# A nanobody against YbeY, one round at a time

The target was the endoribonuclease YbeY from Acuticoccus.

Target sequence: MLDEDVTAGPASFQASVRTDDTRWSSMDPVAITDMVLTAIAASGSAPSYNASCDVLFSDDAALQDLNTRFREKNAPTNVLAFPSGEAVTIGEPCFLGGIAISFDRCDAESKERGISMTDHTTHLTVHGVLHLLGFDHMTDEEREEMERVEVSLLAGLGIADPYEGS

Starting nanobody, numbered sequentially rather than by an antibody scheme: QVQLVESGGGLVQPGGSLRLSCVASGFTVSKYYMNWFRQAPGKEREFVAGVNGILGFIYYADSVKGRFTVSRDDAKNTVYLQMNSLKPEDTGVYYCKRDAYGGTPALWGQGTQVTVSS

Backbone model:
């Protein structure tokens, strides 16, 4: 487990990655984050400015605490996104906010669906970062657009459509 | 009333230490990105260090890494900057800033003077 934050992603879109649950040590959260941000930076969804974000790989206890303190919802807590309100500043990266991902939920959901833990974690990382970029799923149109972008990004990473059979 | 009040600045010799405090009123520091900036005479404000109040991530400018430590005490609604191994180039006015979040605009404190001089 890494106690220090580690930078991931290309110069135009970087994240500070923290892992605070040792079960993530059998995976490479930094590499997953790097792969996701690189894919987004090369896509039509890339921000037109230099951007940064925080990505926390954690567990149910941490996400339950965050969800209770900041969301007031009973929704599943596999990934939480906290978009910032920062305006773009010329000459500095725009901080987009942060996301947190639960090991327990990723593990349970990947087993339930019969998909790899890495592929599922990658999908949730894409999902969380797209929320930081302003995507949402409040309406059917928004959901369909966000899912289309997710499927396209994941396909480029060699990951099967997670929404197949929905 | 929403405000940030910095304190703890002063005159110190090279190699010395200071601890700055930023006390927040009217909002909860743990819900925001809280930063320290500094401004030397004749220069623009520059980022020094920061903490993501929600997720707890911490950032430092390259020029202060290993010498400065930012921390937060949620019970006192206070952000600290521990400055060690101070150099003359650390001289300046140090400002606490709350970043914008969720439609809430950014907020700056009035600053506290740090002077590192022989």
């Amino acid at each position: 487990m890494l106690d220090e934050d580690v930078t991931a992603g290309p110069a135009s879109f970087q994240a500070s990655v923290r892992t605070d649950d040792t079960r993530w040590s059998s995976m490479d959260p930094v590499a997953i984050t790097d792969m996701v941000l690189t894919a987004i930076a090369a896509s039509g969804s890339a921000p037109s400015y230099n951007a940064s974000c925080d990505v926390l790989f954690s567990d149910d206890a941490a996400l339950q605490d965050l969800n209770t303190r900041f969301r007031e919802k009973n929704a599943p807590t596999n990934v939480l996104a906290f978009p910032s309100g920062e305006a773009v500043t010329i000459g500095e990266p725009c901080f987009l906010g942060g996301i947190a991902i639960s090991f327990d939920r990723c593990d349970a959901e990947s087993k339930e669906r019969g998909i790899s833990m890495t592929d599922h974690t990658t999908h949730l990382t894409v999902h969380g970062v797209l929320h930081l970029l302003g995507f949402d799923h409040m309406t059917d149109e928004e959901r369909e657009e966000m899912e289309r972008v997710e499927v396209s990004l994941l396909a480029g990473l060699g990951i099967a459509d997670p929404y197949e059979g929905s | 009333q929403v405000q940030l009040v910095e304190s703890g600045g002063g005159l110190v010799q090279p190699g010395g230490s200071l601890r700055l405090s930023c006390v927040a009123s009217g909002f909860t520091v743990s819900k925001y990105y809280m930063n320290w900036f500094r401004q030397a005479p004749g220069k623009e404000r520059e980022f020094v260090a920061g903490v993501n109040g929600i997720l707890g991530f911490i950032y430092y400018a390259d020029s202060v890494k290993g010498r400065f430590t930012v921390s937060r005490d949620d019970a006192k609604n206070t952000v600290y900057l521990q400055m060690n191994s101070l150099k003359p180039e650390d001289t300046g006015v140090y400002y606490c800033k709350r970043d914008a979040y969720g439609g809430t605009p950014a907020l700056w404190g009035q600053g506290t003077q740090v002077t590192v001089s022989s």

All structures and outcomes described here were predicted computationally, and none was tested in the laboratory.

## Round 1: Y33T

Predicted binding was improved by Y33T, in the nanobody's CDR1. Tyr33 had rested against target Phe95, which the smaller threonine only grazed. Binder Asn52 now met Phe95, binder Leu55 reached target Leu56, and framework Asp74 formed a salt bridge with target Arg69, although binder Gly56 lost its backbone hydrogen bond to target Arg18.

Removing the bulky ring may have let neighboring residues settle closer. This design became the reference, the running best on which subsequent mutations were made.

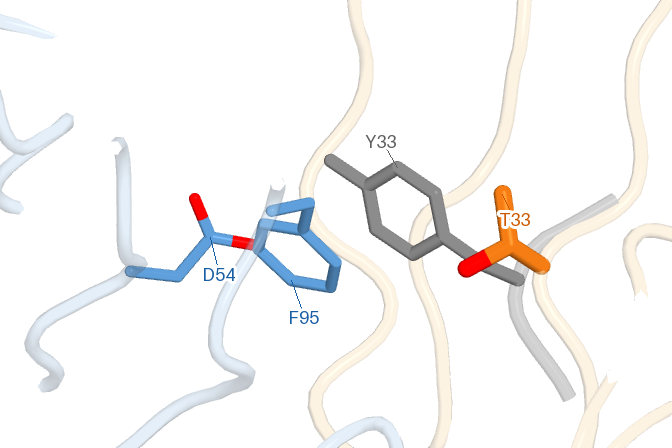
Y33T near target Asp54 and Phe95, with the old side chain in gray, the new one in orange and target residues in blue. In every panel, a dashed line is a polar contact in that particular model; the text counts only contacts that most of the models share.

## Round 2: G56E+F57Y

The CDR2 pair G56E+F57Y was strongly disfavored by the calculation. In the reference, binder Gly56 had lightly touched target Arg18, while binder Phe57 lay across target Ser16, Arg18, Asp54, Val55 and Leu56, all in strands.

The variant could not be placed reliably, so there were no new contacts to read. Glutamate might have restricted the loop, or the tyrosine hydroxyl might have lacked room, but this round could not separate the two.

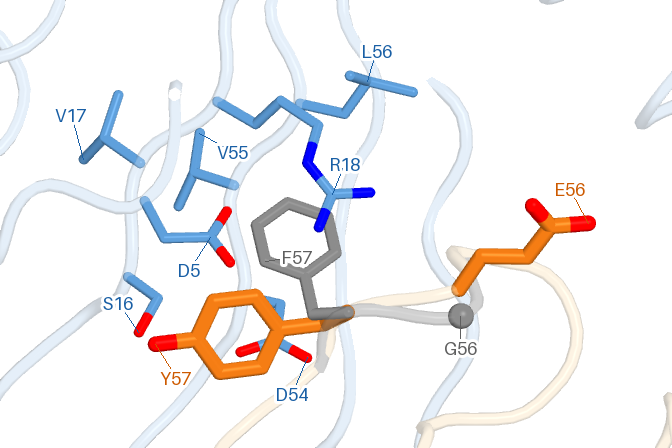
G56E+F57Y laid onto the reference pose, beside target Asp5, Ser16 to Arg18 and Asp54 to Leu56.

## Round 3: I54L

I54L, also in CDR2, was expected to reduce affinity greatly. Binder Ile54 had nestled against two target rings, Phe70 in a helix and Phe82 in a strand, whereas the leucine variant had no dependable binding position.

Both side chains are hydrophobic and equal in size, but isoleucine branches nearer the backbone. That shape may have mattered for fitting the rings or holding the loop in place.

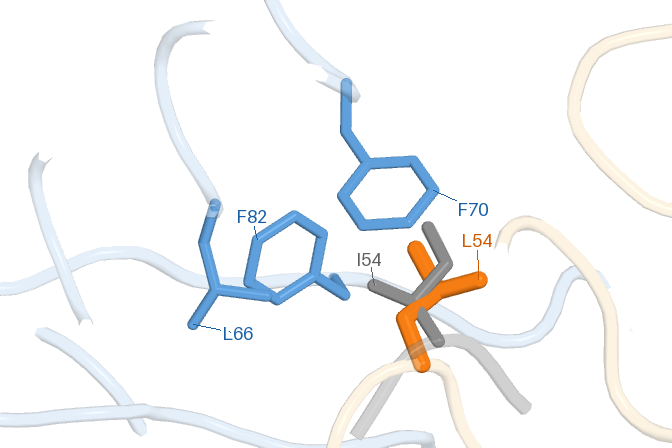
I54L beside target Leu66, Phe70 and Phe82.

## Round 4: F57A

With F57A the nanobody was much less likely to bind, by the model. The phenyl ring had covered five residues on the target's strands, and without it no convincing complex emerged. Alanine's single methyl group probably left most of that surface uncovered.

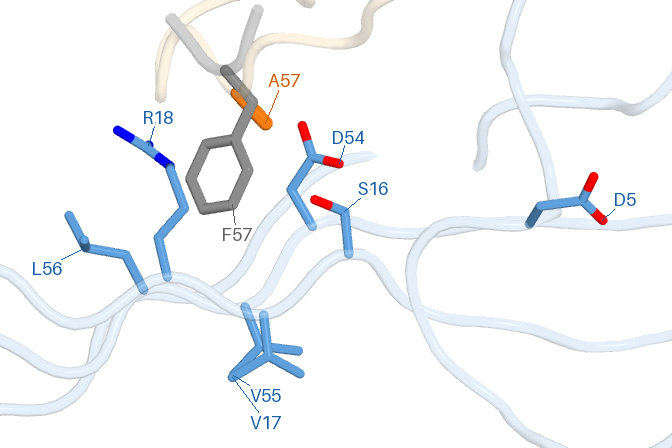
F57A opposite target Asp5, Ser16 to Arg18 and Asp54 to Leu56.

## Round 5: S30V+N52M

S30V+N52M was computed to be unfavorable. In CDR1, Ser30 had brushed target Phe70, while valine made no lasting contact. In CDR2, Asn52 had leaned on target Phe95, but methionine instead met target Arg18, Asp54, Val55 and Leu56, with the nanobody in a different pose.

Those four residues were partners of binder Phe57 in the reference, so methionine may have competed for the same patch. Neither mutation was tested alone.

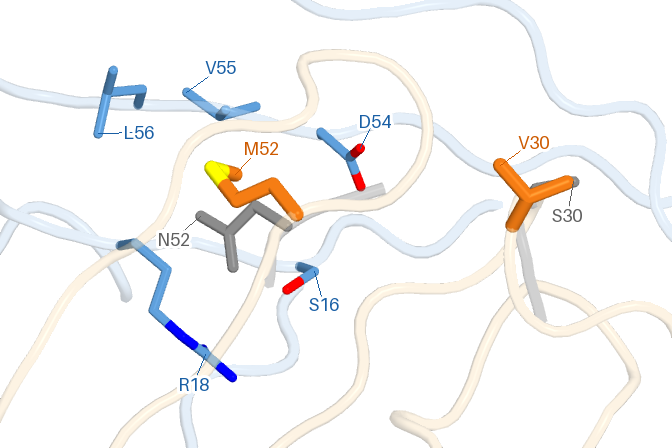
S30V+N52M with the old binder laid onto the new pose, near target Ser16, Arg18 and Asp54 to Leu56.

## Round 6: F57Y+G102V

Predicted binding was sharply reduced by F57Y+G102V. Binder Phe57 had sat on the target's strands, and Gly102 in CDR3 had skimmed target Ser84 and Gly85. The variant's placement was too uncertain to interpret.

Both pairs containing F57Y had now fared badly, casting suspicion on the added hydroxyl. Each also replaced a glycine, however, so tyrosine was not established as the cause.

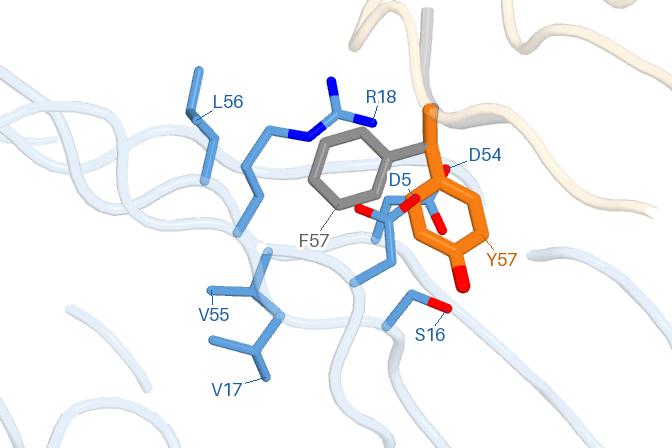
F57Y laid onto the reference pose, with target Asp5, Ser16 to Arg18 and Asp54 to Leu56.

## Round 7: F57M

The calculation heavily disfavored F57M. The ring's broad contact with the target's strands gave way to no well-defined arrangement. Methionine is fairly large and hydrophobic but flexible, which suggested that this surface suited a flat, rigid ring.

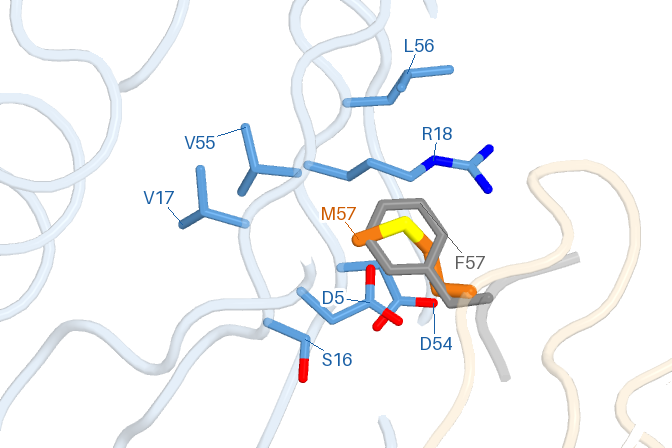
F57M facing target Asp5, Ser16 to Arg18 and Asp54 to Leu56.

## Round 8: L55F

L55F in CDR2 was expected to cause a large loss of affinity. Binder Leu55 had tucked among target Leu56, Leu66, Phe82, Gly98 and Ile99, and the variant could not be docked with confidence. Phenylalanine preserved the nonpolar character of the position, but was probably too large or too flat for the space.

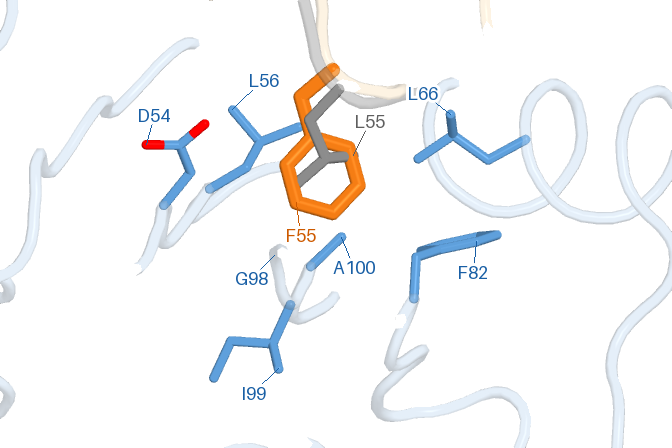
L55F among target Leu56, Leu66, Phe82, Gly98 and Ile99.

## Round 9: F57S

F57S made binding far less likely, by the model. No trustworthy pose remained once the ring lying on the target's strands was removed. Serine can form hydrogen bonds, but the polar target residues Ser16, Arg18 and Asp54 apparently served here as a packing surface that so small a side chain could not cover.

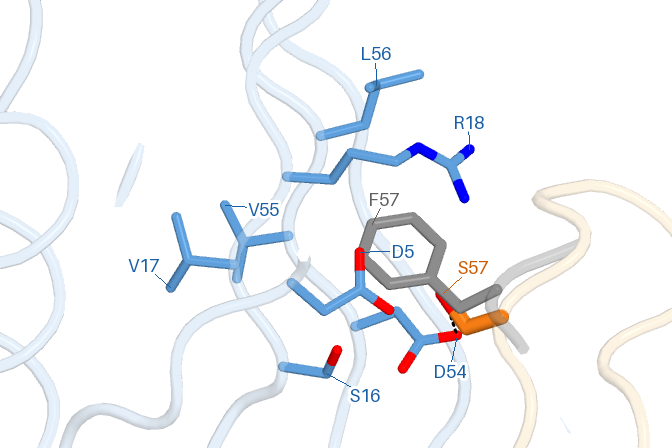
F57S alongside target Asp5, Ser16 to Arg18 and Asp54 to Leu56.

## Round 10: G102Q

G102Q in CDR3 was expected to enhance affinity. Where glycine had only skimmed target Ser84 and Gly85, Gln102 hydrogen-bonded to the backbone of target Pro83, and its own backbone paired with that of Ser84.

An exposed loop offers backbone groups as polar partners, and glutamine's long, neutral side chain seemed suited to reaching them. The reference now carried Y33T+G102Q.

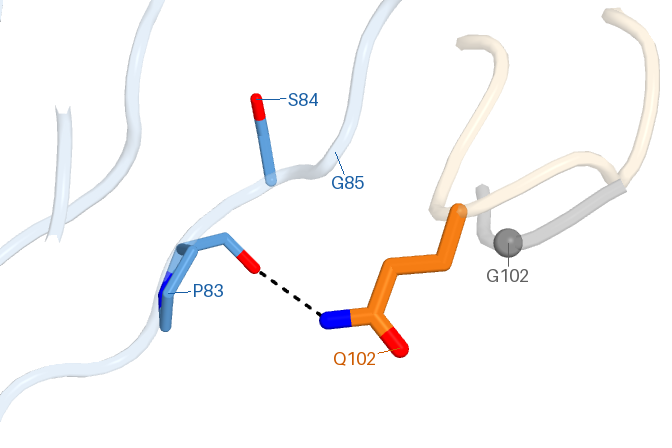
G102Q beside target Pro83, Ser84 and Gly85.

## Round 11: F57A

On the new reference, F57A was again computed to be highly unfavorable. Binder Phe57 had contacted target Asp5 as well as the five strand residues, and the alanine variant lacked a credible pose. The added CDR3 hydrogen bonds evidently could not make up for the ring.

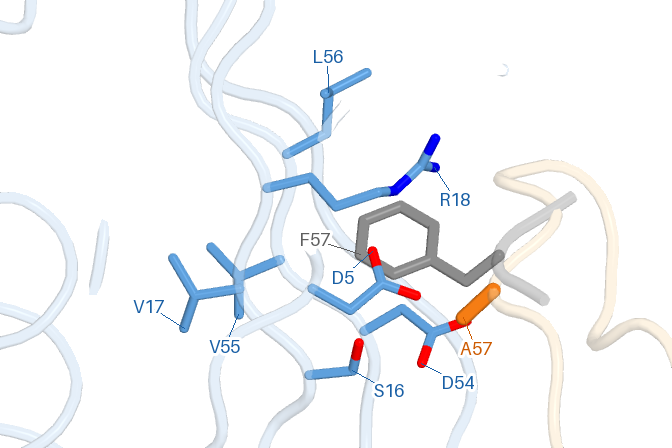
F57A near target Asp5, Ser16 to Arg18 and Asp54 to Leu56.

## Round 12: L55F+G103L

L55F+G103L greatly reduced predicted binding. Binder Leu55 had still occupied the hydrophobic patch around target Leu66 and Phe82, while Gly103 in CDR3 had no consistent partner. No reliable complex was obtained. L55F had done similar damage alone in round 8 and could account for the result, leaving the effect of G103L unknown.

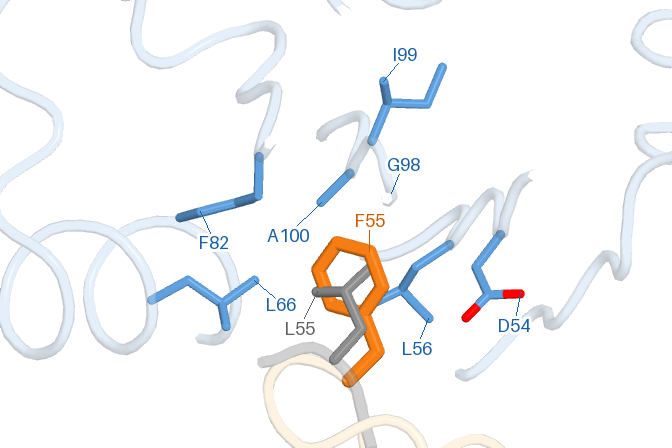
L55F surrounded by target Leu56, Leu66, Phe82, Gly98 and Ile99.

## Round 13: K31R+D99N

K31R+D99N was favored by the calculation. In CDR1, Lys31 had lain against target Phe70, which arginine scarcely reached. In CDR3, Asp99 had made no stable contact, whereas Asn99 pressed against target Glu86 and hydrogen-bonded to it.

Binder Thr33 also gained a hydrogen bond to Glu86, binder Ala100 paired backbones with target Ala87, and binder Tyr101 met target Gly85. Binder Gln102 gave up its bonds to Pro83 and Ser84.

Replacing a carboxylate with an amide plausibly removed repulsion from Glu86, although this round did not isolate D99N. Both mutations joined the reference.

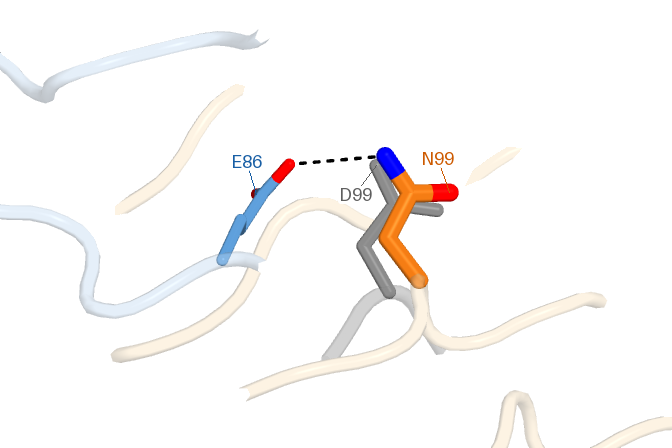
D99N next to target Glu86.

## Round 14: G56S+Y59F

The CDR2 pair G56S+Y59F was expected to reduce affinity substantially. Ser56, like glycine, only grazed target Arg18. Tyr59 had both contacted and hydrogen-bonded to target Ser16 and Asp54, but phenylalanine kept only the packing against Ser16.

The pose shifted, and binder Ser30, Asn99 and Tyr101 lost their packing against target Phe70, Glu86 and Gly85, respectively. The missing hydroxyl was a likely cause, though an effect of serine on loop shape could not be excluded.

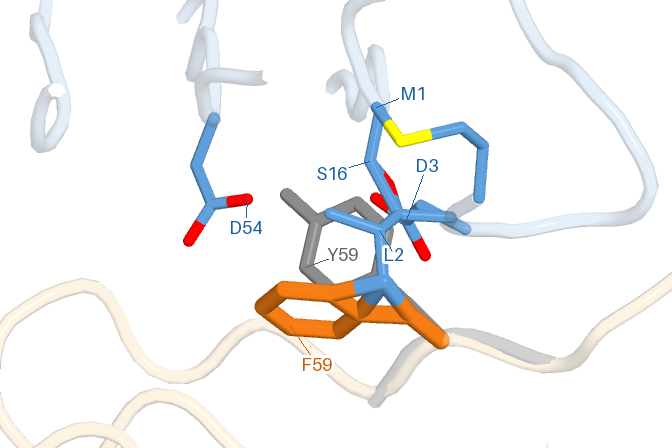
Y59F with the old binder laid onto the new pose, near target Met1 to Asp3, Ser16 and Asp54.

## Round 15: Y101G

Predicted binding was essentially unchanged by Y101G in CDR3. Tyr101 had rested on target Gly85 and Glu86, while glycine made only glancing contact with these and Ala87. Binder Gln102 gained a hydrogen bond to the backbone of target Ser84, and binder Ser30 lost its packing against target Phe70.

The ring appeared dispensable, perhaps because the new bond offset its loss. The reference kept Tyr101.

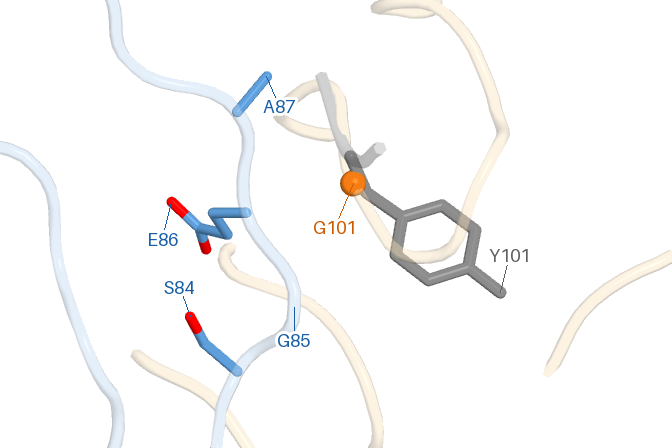
Y101G along target Ser84 to Ala87.

## Round 16: N99D+Y101A

N99D+Y101A left the nanobody less likely to bind, by the model. Asp99 lost asparagine's hydrogen bond and packing with target Glu86 and placed a negative charge near it. Ala101 still contacted Glu86 but no longer lay against target Gly85.

Since removing the ring had been tolerated in round 15, charge repulsion was the likelier explanation, though alanine need not behave like glycine. Neither mutation was kept.

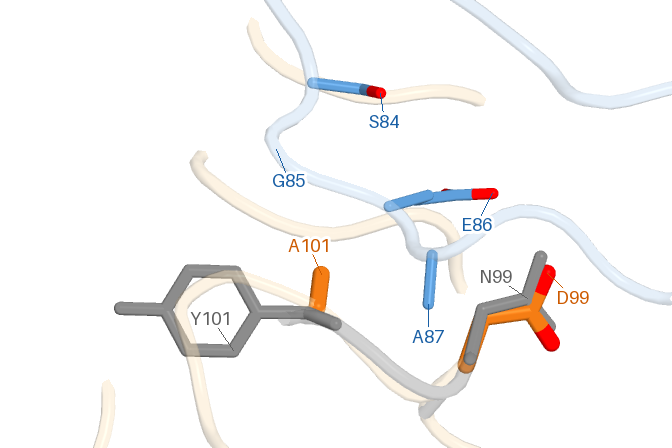
N99D+Y101A beside target Ser84 to Ala87.

## What the target wants from a binder

The best design came from round 13 and carried K31R+Y33T+D99N+G102Q. Its predicted binding was greatly improved over the start, and its interface was modelled with confidence.

Final sequence: QVQLVESGGGLVQPGGSLRLSCVASGFTVSRYTMNWFRQAPGKEREFVAGVNGILGFIYYADSVKGRFTVSRDDAKNTVYLQMNSLKPEDTGVYYCKRNAYQGTPALWGQGTQVTVSS

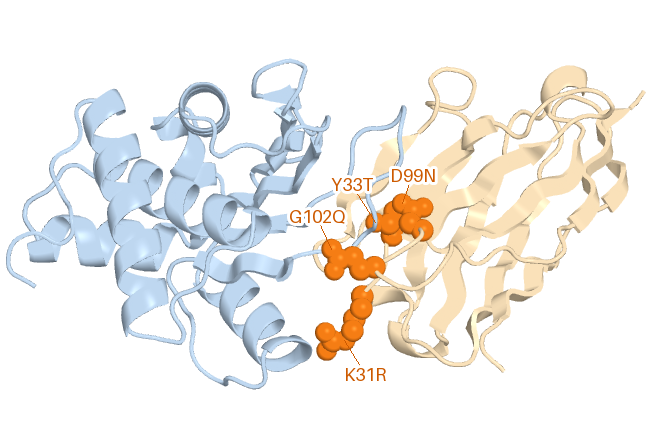
The final complex, with the target in pale blue, the binder in pale orange and the side chains of K31R+Y33T+D99N+G102Q as orange spheres.

The predictions favored a closely fitted CDR2: branched Ile54 against target Phe70 and Phe82, aliphatic Leu55 in the neighboring hydrophobic patch, aromatic Phe57 across the strands, and Tyr59 hydrogen-bonding to target Ser16 and Asp54. Even conservative swaps at binder positions 54, 55 and 57 were strongly disfavored.

Along the target's loop from Pro83 to Ala87, they favored neutral polar side chains. Binder Thr33 and Asn99 bonded to target Glu86, while binder Ala100 and Gln102 ended up pairing backbones with target Ala87 and Gly85. Elsewhere, framework Asp74 supplied a salt bridge to target Arg69.

By these predictions, binder position 101 could do without its ring. The changes to avoid were reshaping the CDR2 hydrophobic residues and, on evidence from paired mutations only, removing the Tyr59 hydroxyl or placing a negative charge beside target Glu86.